Researcher: The target is UPF0434 protein VFMJ11_A0475 from Aliivibrio fischeri, or possibly one domain of it. Its site combines a helix near the N-terminus, the following loop, and a later loop leading into another helix.

Target sequence: MDYRLLEIVACPVCKGKLNYDKDKQELICKIDRLAYPIKDGIPVMLEPEARRMTMEEVESCRSQS

Starting minibinder, 86 residues: DEDEEEAAESERLPLTPAAIRILFRRARRLIRKARRLDRIFAQVMETTFNNIVKRAKSMSDAETVNMLRKFLRIMYFNRRIWRAMQ

Backbone model:
Amino acid sequence: MDYRLLEIVACPVCKGKLNYDKDKQELICKIDRLAYPIKDGIPVMLEPEARRMTMEEVESCRSQS
Amino acid sequence: DEDEEEAAESERLPLTPAAIRILFRRARRLIRKARRLDRIFAQVMETTFNNIVKRAKSMSDAETVNMLRKFLRIMYFNRRIWRAMQ
Repeated sequence: MDYRLLEIVACPVCKGKLNYDKDKQELICKIDRLAYPIKDGIPVMLEPEARRMTMEEVESCRSQS
Repeated sequence: DEDEEEAAESERLPLTPAAIRILFRRARRLIRKARRLDRIFAQVMETTFNNIVKRAKSMSDAETVNMLRKFLRIMYFNRRIWRAMQ
């Protein structure tokens, strides 16, 4: 919930901005399509621990427009 | 272990310029240790730390201490996860 933290944390793969998903408790990198879990309020910033977005998630984002 | 005690002490430091100097020193030390273990992990922590340093120019002492506490918490937590993956 600390938006100041979002301003300083970056995707470990591309260094791009991360999007906070409060419902899933994840930091999303849309560029790399990776979701970094937030455990106990602390982001896990390790690529091997990141969830790959499912095909449904990718298709859902594209179908919105 | 000594790093876990240091992390707990860091959470108790006052919101003062002296605490900022201590926390910077601890952060830099942990980054140096990370470089010896894992370049990807070290790169993530260095990038995050550099962003904090940039923003410290526009933050109060209290905001800076709180941000550095969160940074150290992130480093310690991620180091534990990284070690468990080995």

How do they meet?

Modeller: All structures and binding effects discussed here are computed predictions, not measurements. Binder helix 3 lays Phe41 against target Leu46, Val44 against target Pro12, and Thr48, Asn51 and Ile52 around target Ile8. On binder helix 4, Ile74 and Ile81 meet hydrophobic target residues, while Asn78 hydrogen-bonds to the backbone of target Pro43 and Met45.

Researcher: What do the binder mutations I40R, T47M and N51K do together on helix 3?

Modeller: They are expected to enhance affinity greatly, and this variant becomes the working design. Binder Ile40 has no stable partner, whereas arginine lies against target Pro12 and Val13 and forms a salt bridge with target Glu47. Binder Met47 rests on target Lys15, which threonine only grazes, and binder Lys51 keeps the contact with target Ile8. Longer reach plausibly helps, but no single mutation can take the credit.

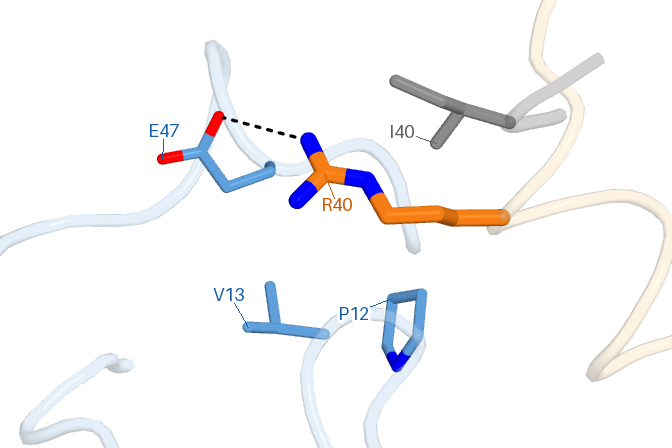
I40R with target Pro12, Val13 and Glu47, showing the old side chain in gray, the new in orange and target residues in blue. Dashes in these pictures mark polar contacts in a single prediction; the text goes by what most predictions agree on, which may be fewer bonds.

Researcher: And T48Q, on the same helix?

Modeller: It is far inferior by the score, so threonine stays. Glutamine keeps the contact with target Ile8, reaches target Val9 and hydrogen-bonds to both backbones. However, binder Arg40 and Met47 lose their packing against the target's first loop. Accommodating a long polar side chain here may cost more than its hydrogen bonds return.

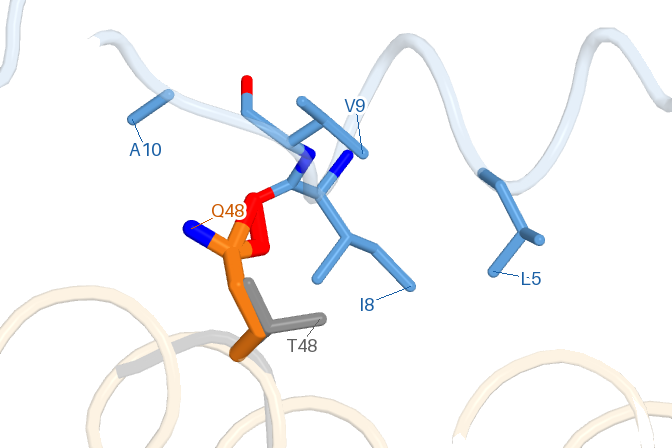
T48Q with target Leu5, Ile8, Val9 and Ala10.

Researcher: What about T48M, with M59R in a binder loop?

Modeller: Predicted affinity is essentially unchanged, and neither is kept. Binder Met48 adds target Val9 to the existing Ile8 contact. Binder position 59, previously free, brings a positive charge near target Arg4, and binder Arg40 loses its contacts. Gains and losses may cancel, and length alone seems not to explain glutamine's result.

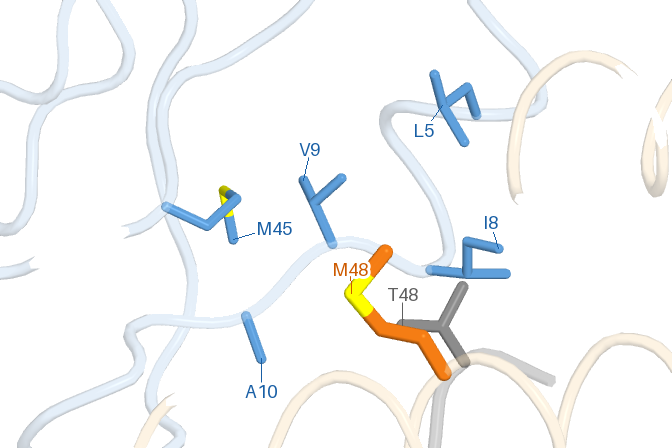
T48M with target Leu5, Ile8, Val9, Ala10 and Met45.

Researcher: How do A8E on helix 1 and Q43D on helix 3 fare?

Modeller: The variant is about level by the score and is set aside. Binder position 8 has no lasting target contact either way. Binder Gln43 hydrogen-bonds to target Lys15, while the shorter aspartate hardly reaches it, so the opposite charges yield no salt bridge.

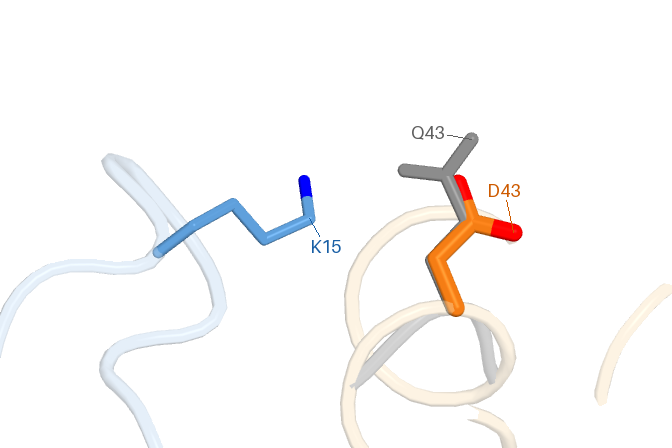
Q43D beside target Lys15.

Researcher: What happens with N78V on helix 4?

Modeller: It is expected to reduce affinity sharply, so asparagine remains. Binder Asn78 touches target Val44 and hydrogen-bonds to the backbone of target Pro43 and Met45. Valine trades all this for contact with target Leu46. An amide can both donate and accept hydrogen bonds, while valine's side chain does neither, probably leaving that backbone unsatisfied.

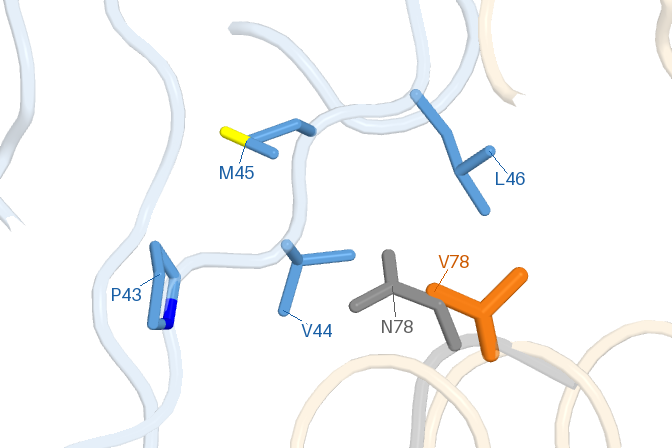
N78V with target Pro43, Val44, Met45 and Leu46.

Researcher: Suppose Q43D comes with F77K on helix 4.

Modeller: Little change in affinity is expected, and the working design stands. Binder Phe77 lies across target Lys39, Ile42 and Val44. Of these, lysine retains Ile42, and it adds a salt bridge to target Asp40. Binder Asp43 again gives up the hydrogen bond to target Lys15. The new charge pair may only offset what is lost.

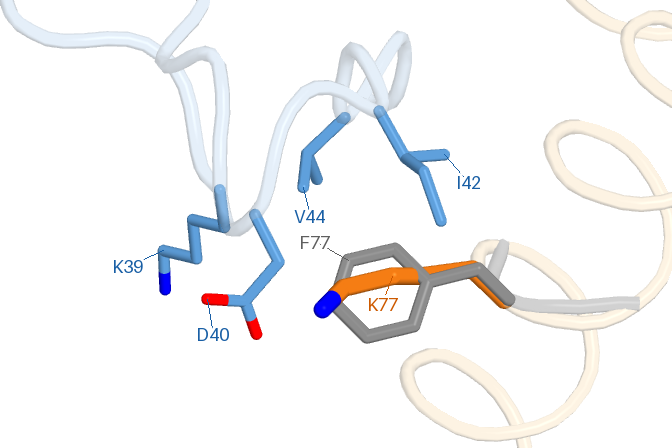
F77K with target Lys39, Asp40, Ile42 and Val44.

Researcher: What about R40Y, F41H and K51V, all on helix 3?

Modeller: Together they roughly tie with the working design, and none is adopted. Binder Tyr40 keeps target Pro12 but loses target Val13 and the Glu47 salt bridge. Binder His41 preserves phenylalanine's contacts with target Met45 and Leu46, adding a hydrogen bond to the former's backbone, which may compensate. Binder Val51 meets target Ile8 as lysine does.

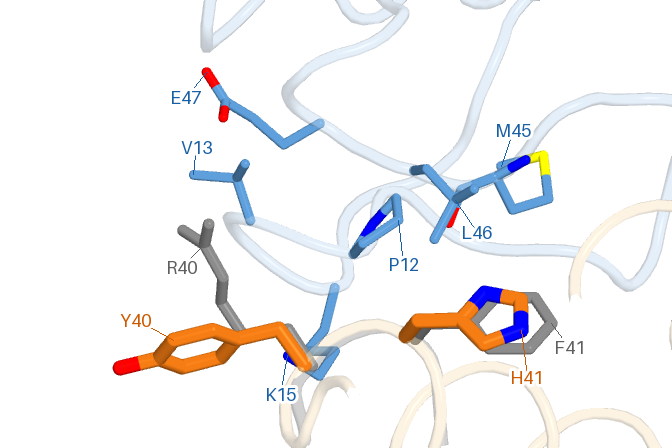
F41H and R40Y with target Pro12, Val13, Met45, Leu46 and Glu47.

Researcher: And M47W on helix 3, with N78I and M85K on helix 4?

Modeller: By the score this variant is far inferior, and it is dropped. Binder position 47 shifts from target Lys15 to target Ala10, and binder Lys85 turns a contact with target Glu49 into a salt bridge. Binder Ile78 touches target Val44 and Leu46 but lacks asparagine's backbone hydrogen bonds. Given N78V, that loss is the likeliest cause, although the other mutations may contribute.

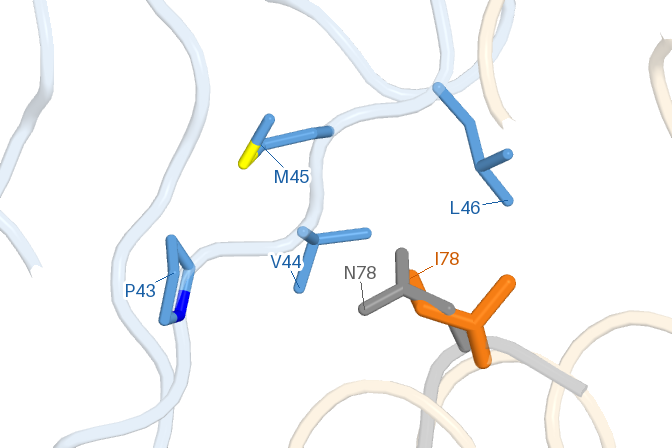
N78I with target Pro43, Val44, Met45 and Leu46.

Researcher: How does helix 3 respond to F41L with R55W?

Modeller: Modelled affinity hardly moves, so neither carries forward. Binder Leu41 covers target Met45 and Leu46 as phenylalanine does, suggesting that an aromatic ring is optional. Binder Trp55 settles against target Arg4 and Ile8, which arginine only brushes, without evident net benefit.

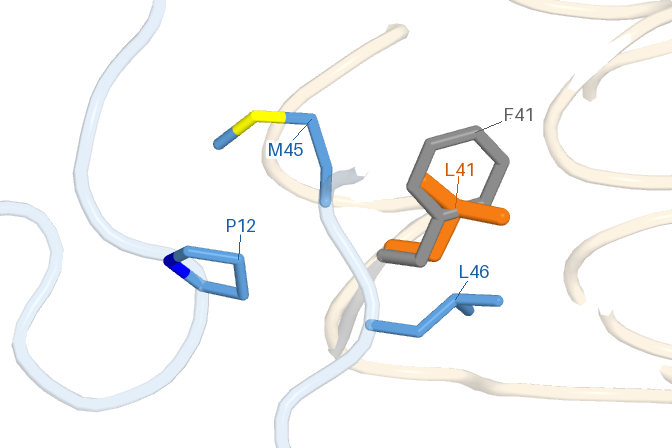
F41L with target Pro12, Met45 and Leu46.

Researcher: What does R40M do alone?

Modeller: It is about equal by the score, and arginine stays. Methionine keeps the contacts with target Pro12 and Val13 but cannot form the salt bridge to target Glu47. That bridge therefore seems dispensable, perhaps because water competes well for exposed charges.

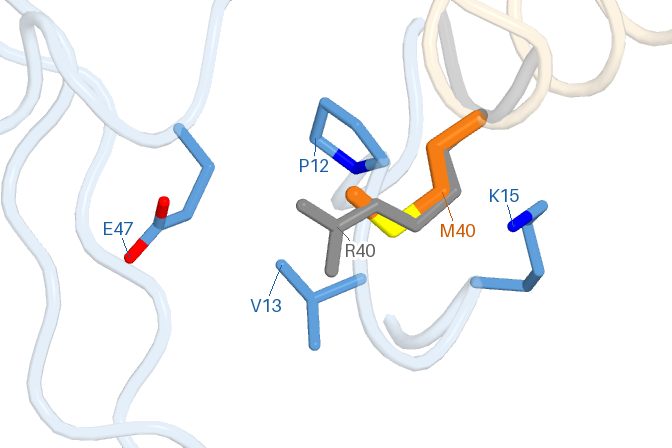
R40M with target Pro12, Val13, Lys15 and Glu47.

Researcher: And W82L, near the end of helix 4?

Modeller: This mutation is expected to enhance affinity slightly, and it joins the working design. Tryptophan only skims target Leu46, whereas leucine sits against it. The smaller, branched side chain probably fits this hydrophobic spot more easily than a large rigid ring.

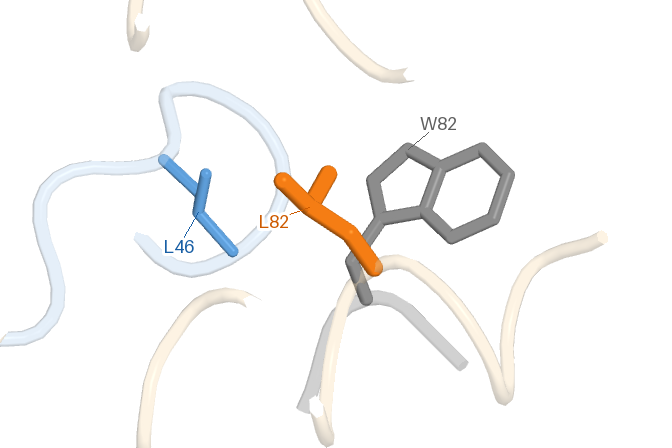
W82L beside target Leu46.

Researcher: With that in place, what about F41M?

Modeller: No real shift in affinity is predicted, so phenylalanine is retained. Methionine contacts the same target residues, Met45 and Leu46. This helix 3 position appears to accept several shapes that cover that pair.

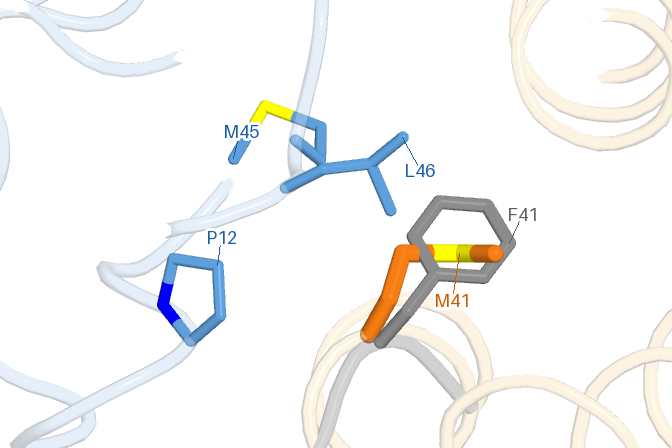
F41M with target Pro12, Met45 and Leu46.

Researcher: What comes of combining T48M and N78Y?

Modeller: The pair is expected to reduce affinity greatly and is discarded. The prediction gives no reliable placement of the binder, so new contacts cannot explain the result. Since T48M is tolerated in an earlier variant, suspicion falls on exchanging binder Asn78 and its backbone hydrogen bonds for a bulky ring.

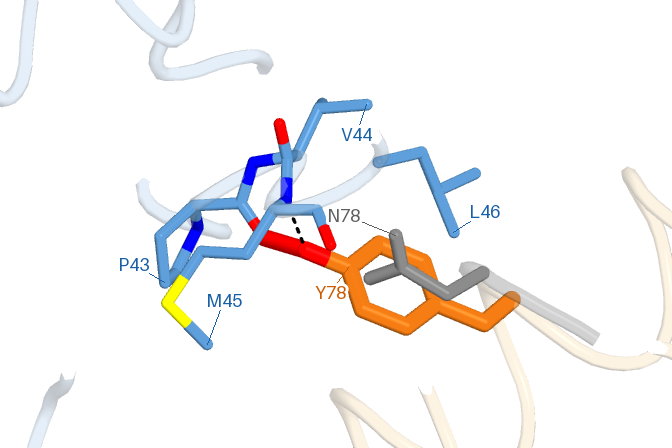
N78Y with target Pro43, Val44, Met45 and Leu46.

Researcher: How about I74M on helix 4?

Modeller: The score makes it comparable, and isoleucine stays. Methionine keeps target Leu5 and Pro43 and also reaches target Val9 and Ile42. Meanwhile binder Ile52 loses target Leu5, and binder Gln43 loses its hydrogen bond, possibly cancelling the wider coverage.

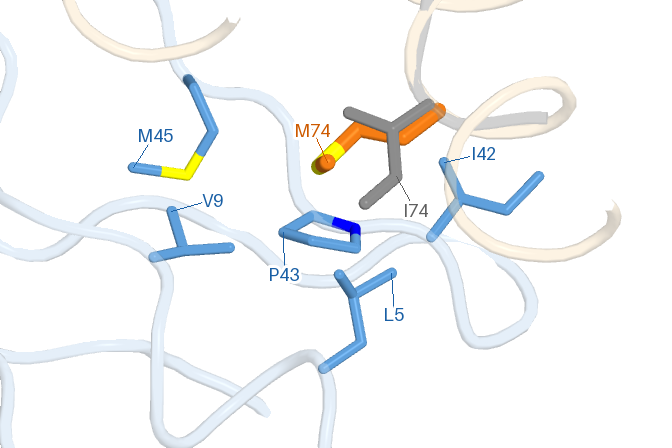
I74M with target Leu5, Val9, Ile42 and Pro43.

Researcher: And K70E with M85R, on that same helix?

Modeller: Affinity is expected to stay about the same, and neither is taken up. Binder Lys70 scarcely meets target Asp2 and Leu5, and glutamate puts a like charge near that aspartate. Binder Arg85 keeps methionine's contact with target Glu49 and adds a salt bridge. Repulsion and attraction may balance.

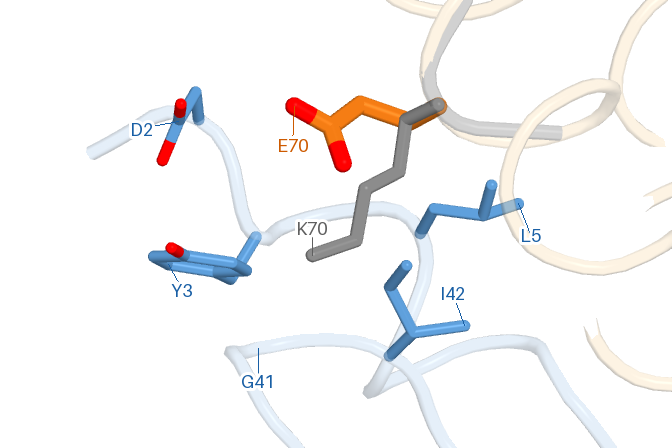
K70E with target Asp2, Tyr3, Leu5 and Ile42.

Researcher: What does V44L do on helix 3?

Modeller: It is neither superior nor inferior by the score, so valine remains. Both side chains touch target Ala10 and Pro12, and leucine extends to target Met45. Binder Arg40 loses target Pro12, however, so the extra bulk may simply redistribute contacts.

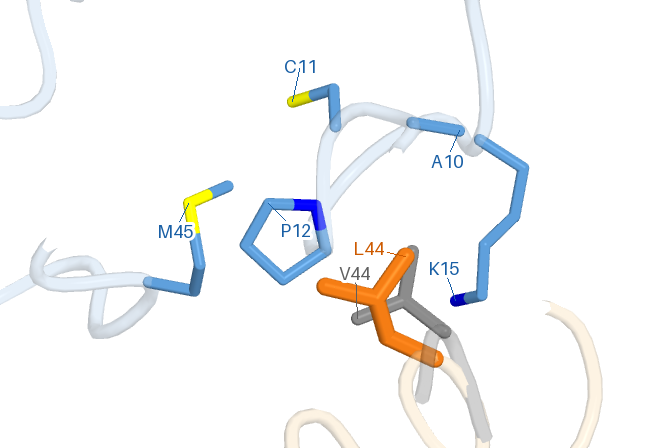
V44L with target Ala10, Pro12 and Met45.

Researcher: What about K70D together with F77K?

Modeller: This variant is slightly superior by the score and becomes the working design. Unlike the loosely engaged lysine, binder Asp70 rests against target Met1 and hydrogen-bonds to the backbone of target Asp2. Binder Lys77 keeps phenylalanine's contacts with target Lys39, Ile42 and Val44, adding a hydrogen bond to the target's Lys39 backbone and a salt bridge to its Asp40. Lysine's hydrocarbon stem and charged tip seem to suit this mixed surface. Still, F77K with Q43D is neutral, and neither mutation here is tested alone.

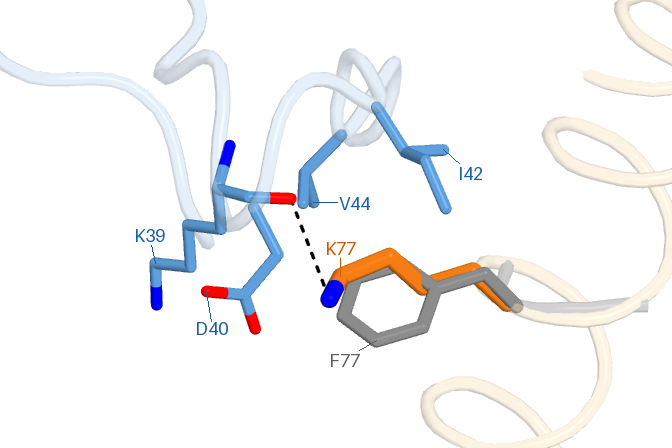
F77K with target Lys39, Asp40, Ile42 and Val44.

Researcher: How do A27T on helix 2 and D70M compare with that?

Modeller: They are expected to reduce affinity and are not kept. Binder position 27 has no persistent target contact in either form. Binder Met70 touches target Leu5 and Ile42, giving up target Met1 and the backbone hydrogen bond, while binder Ile74 loses target Met1 and Leu5. A looser hold on the target's N-terminus may be responsible, though an effect of A27T within the binder is possible.

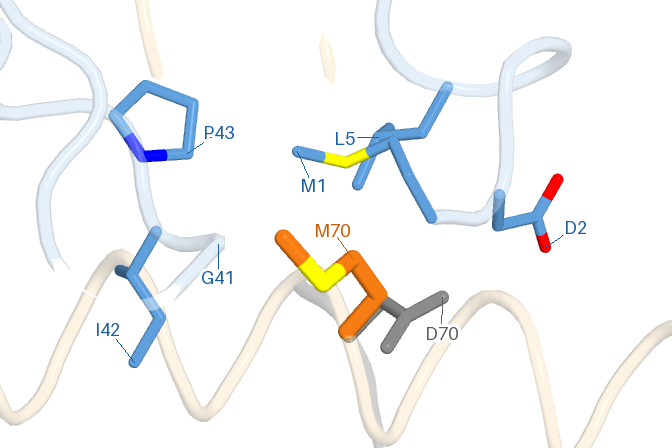
D70M with target Met1, Asp2, Leu5 and Ile42.

Researcher: Which design is best overall?

Modeller: The one carrying I40R, T47M, N51K, K70D, F77K and W82L. It is far superior to the start by the score, and its interface is predicted with confidence.

Final sequence: DEDEEEAAESERLPLTPAAIRILFRRARRLIRKARRLDRRFAQVMEMTFNKIVKRAKSMSDAETVNMLRDFLRIMYKNRRILRAMQ

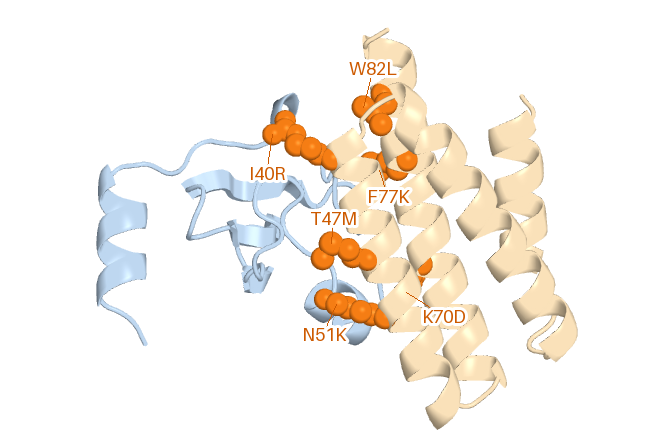
The final complex, with the target in pale blue, the binder in pale orange and side chains that differ from the start as orange spheres.

Researcher: So what does this target want from a binder?

Modeller: The predictions favor hydrophobic coverage from two helices, with polar groups placed to meet the target's backbone. The clearest preference is binder Asn78, bonded to target Pro43 and Met45. Nearby, binder Ile74, Ile81 and Leu82 supply aliphatic surface for target Leu5, Pro43, Val44 and Leu46. Binder Asp70 and Lys77 are modestly favored as a pair, facing the target's N-terminus and Asp40.

On helix 3, the predictions favor the long side chains of binder Arg40, Met47 and Lys51 as a set, reaching target Pro12, Val13, Lys15 and Ile8, although methionine serves about as well at position 40. Binder positions 41 and 44 tolerate other hydrophobic residues, and binder Thr48 suits target Ile8. The predictions argue against replacing binder Asn78 with a hydrophobic or aromatic residue, against glutamine at binder position 48 and, less certainly, against methionine at position 70. An added salt bridge or wider contact often brings no predicted gain when neighbouring contacts are lost.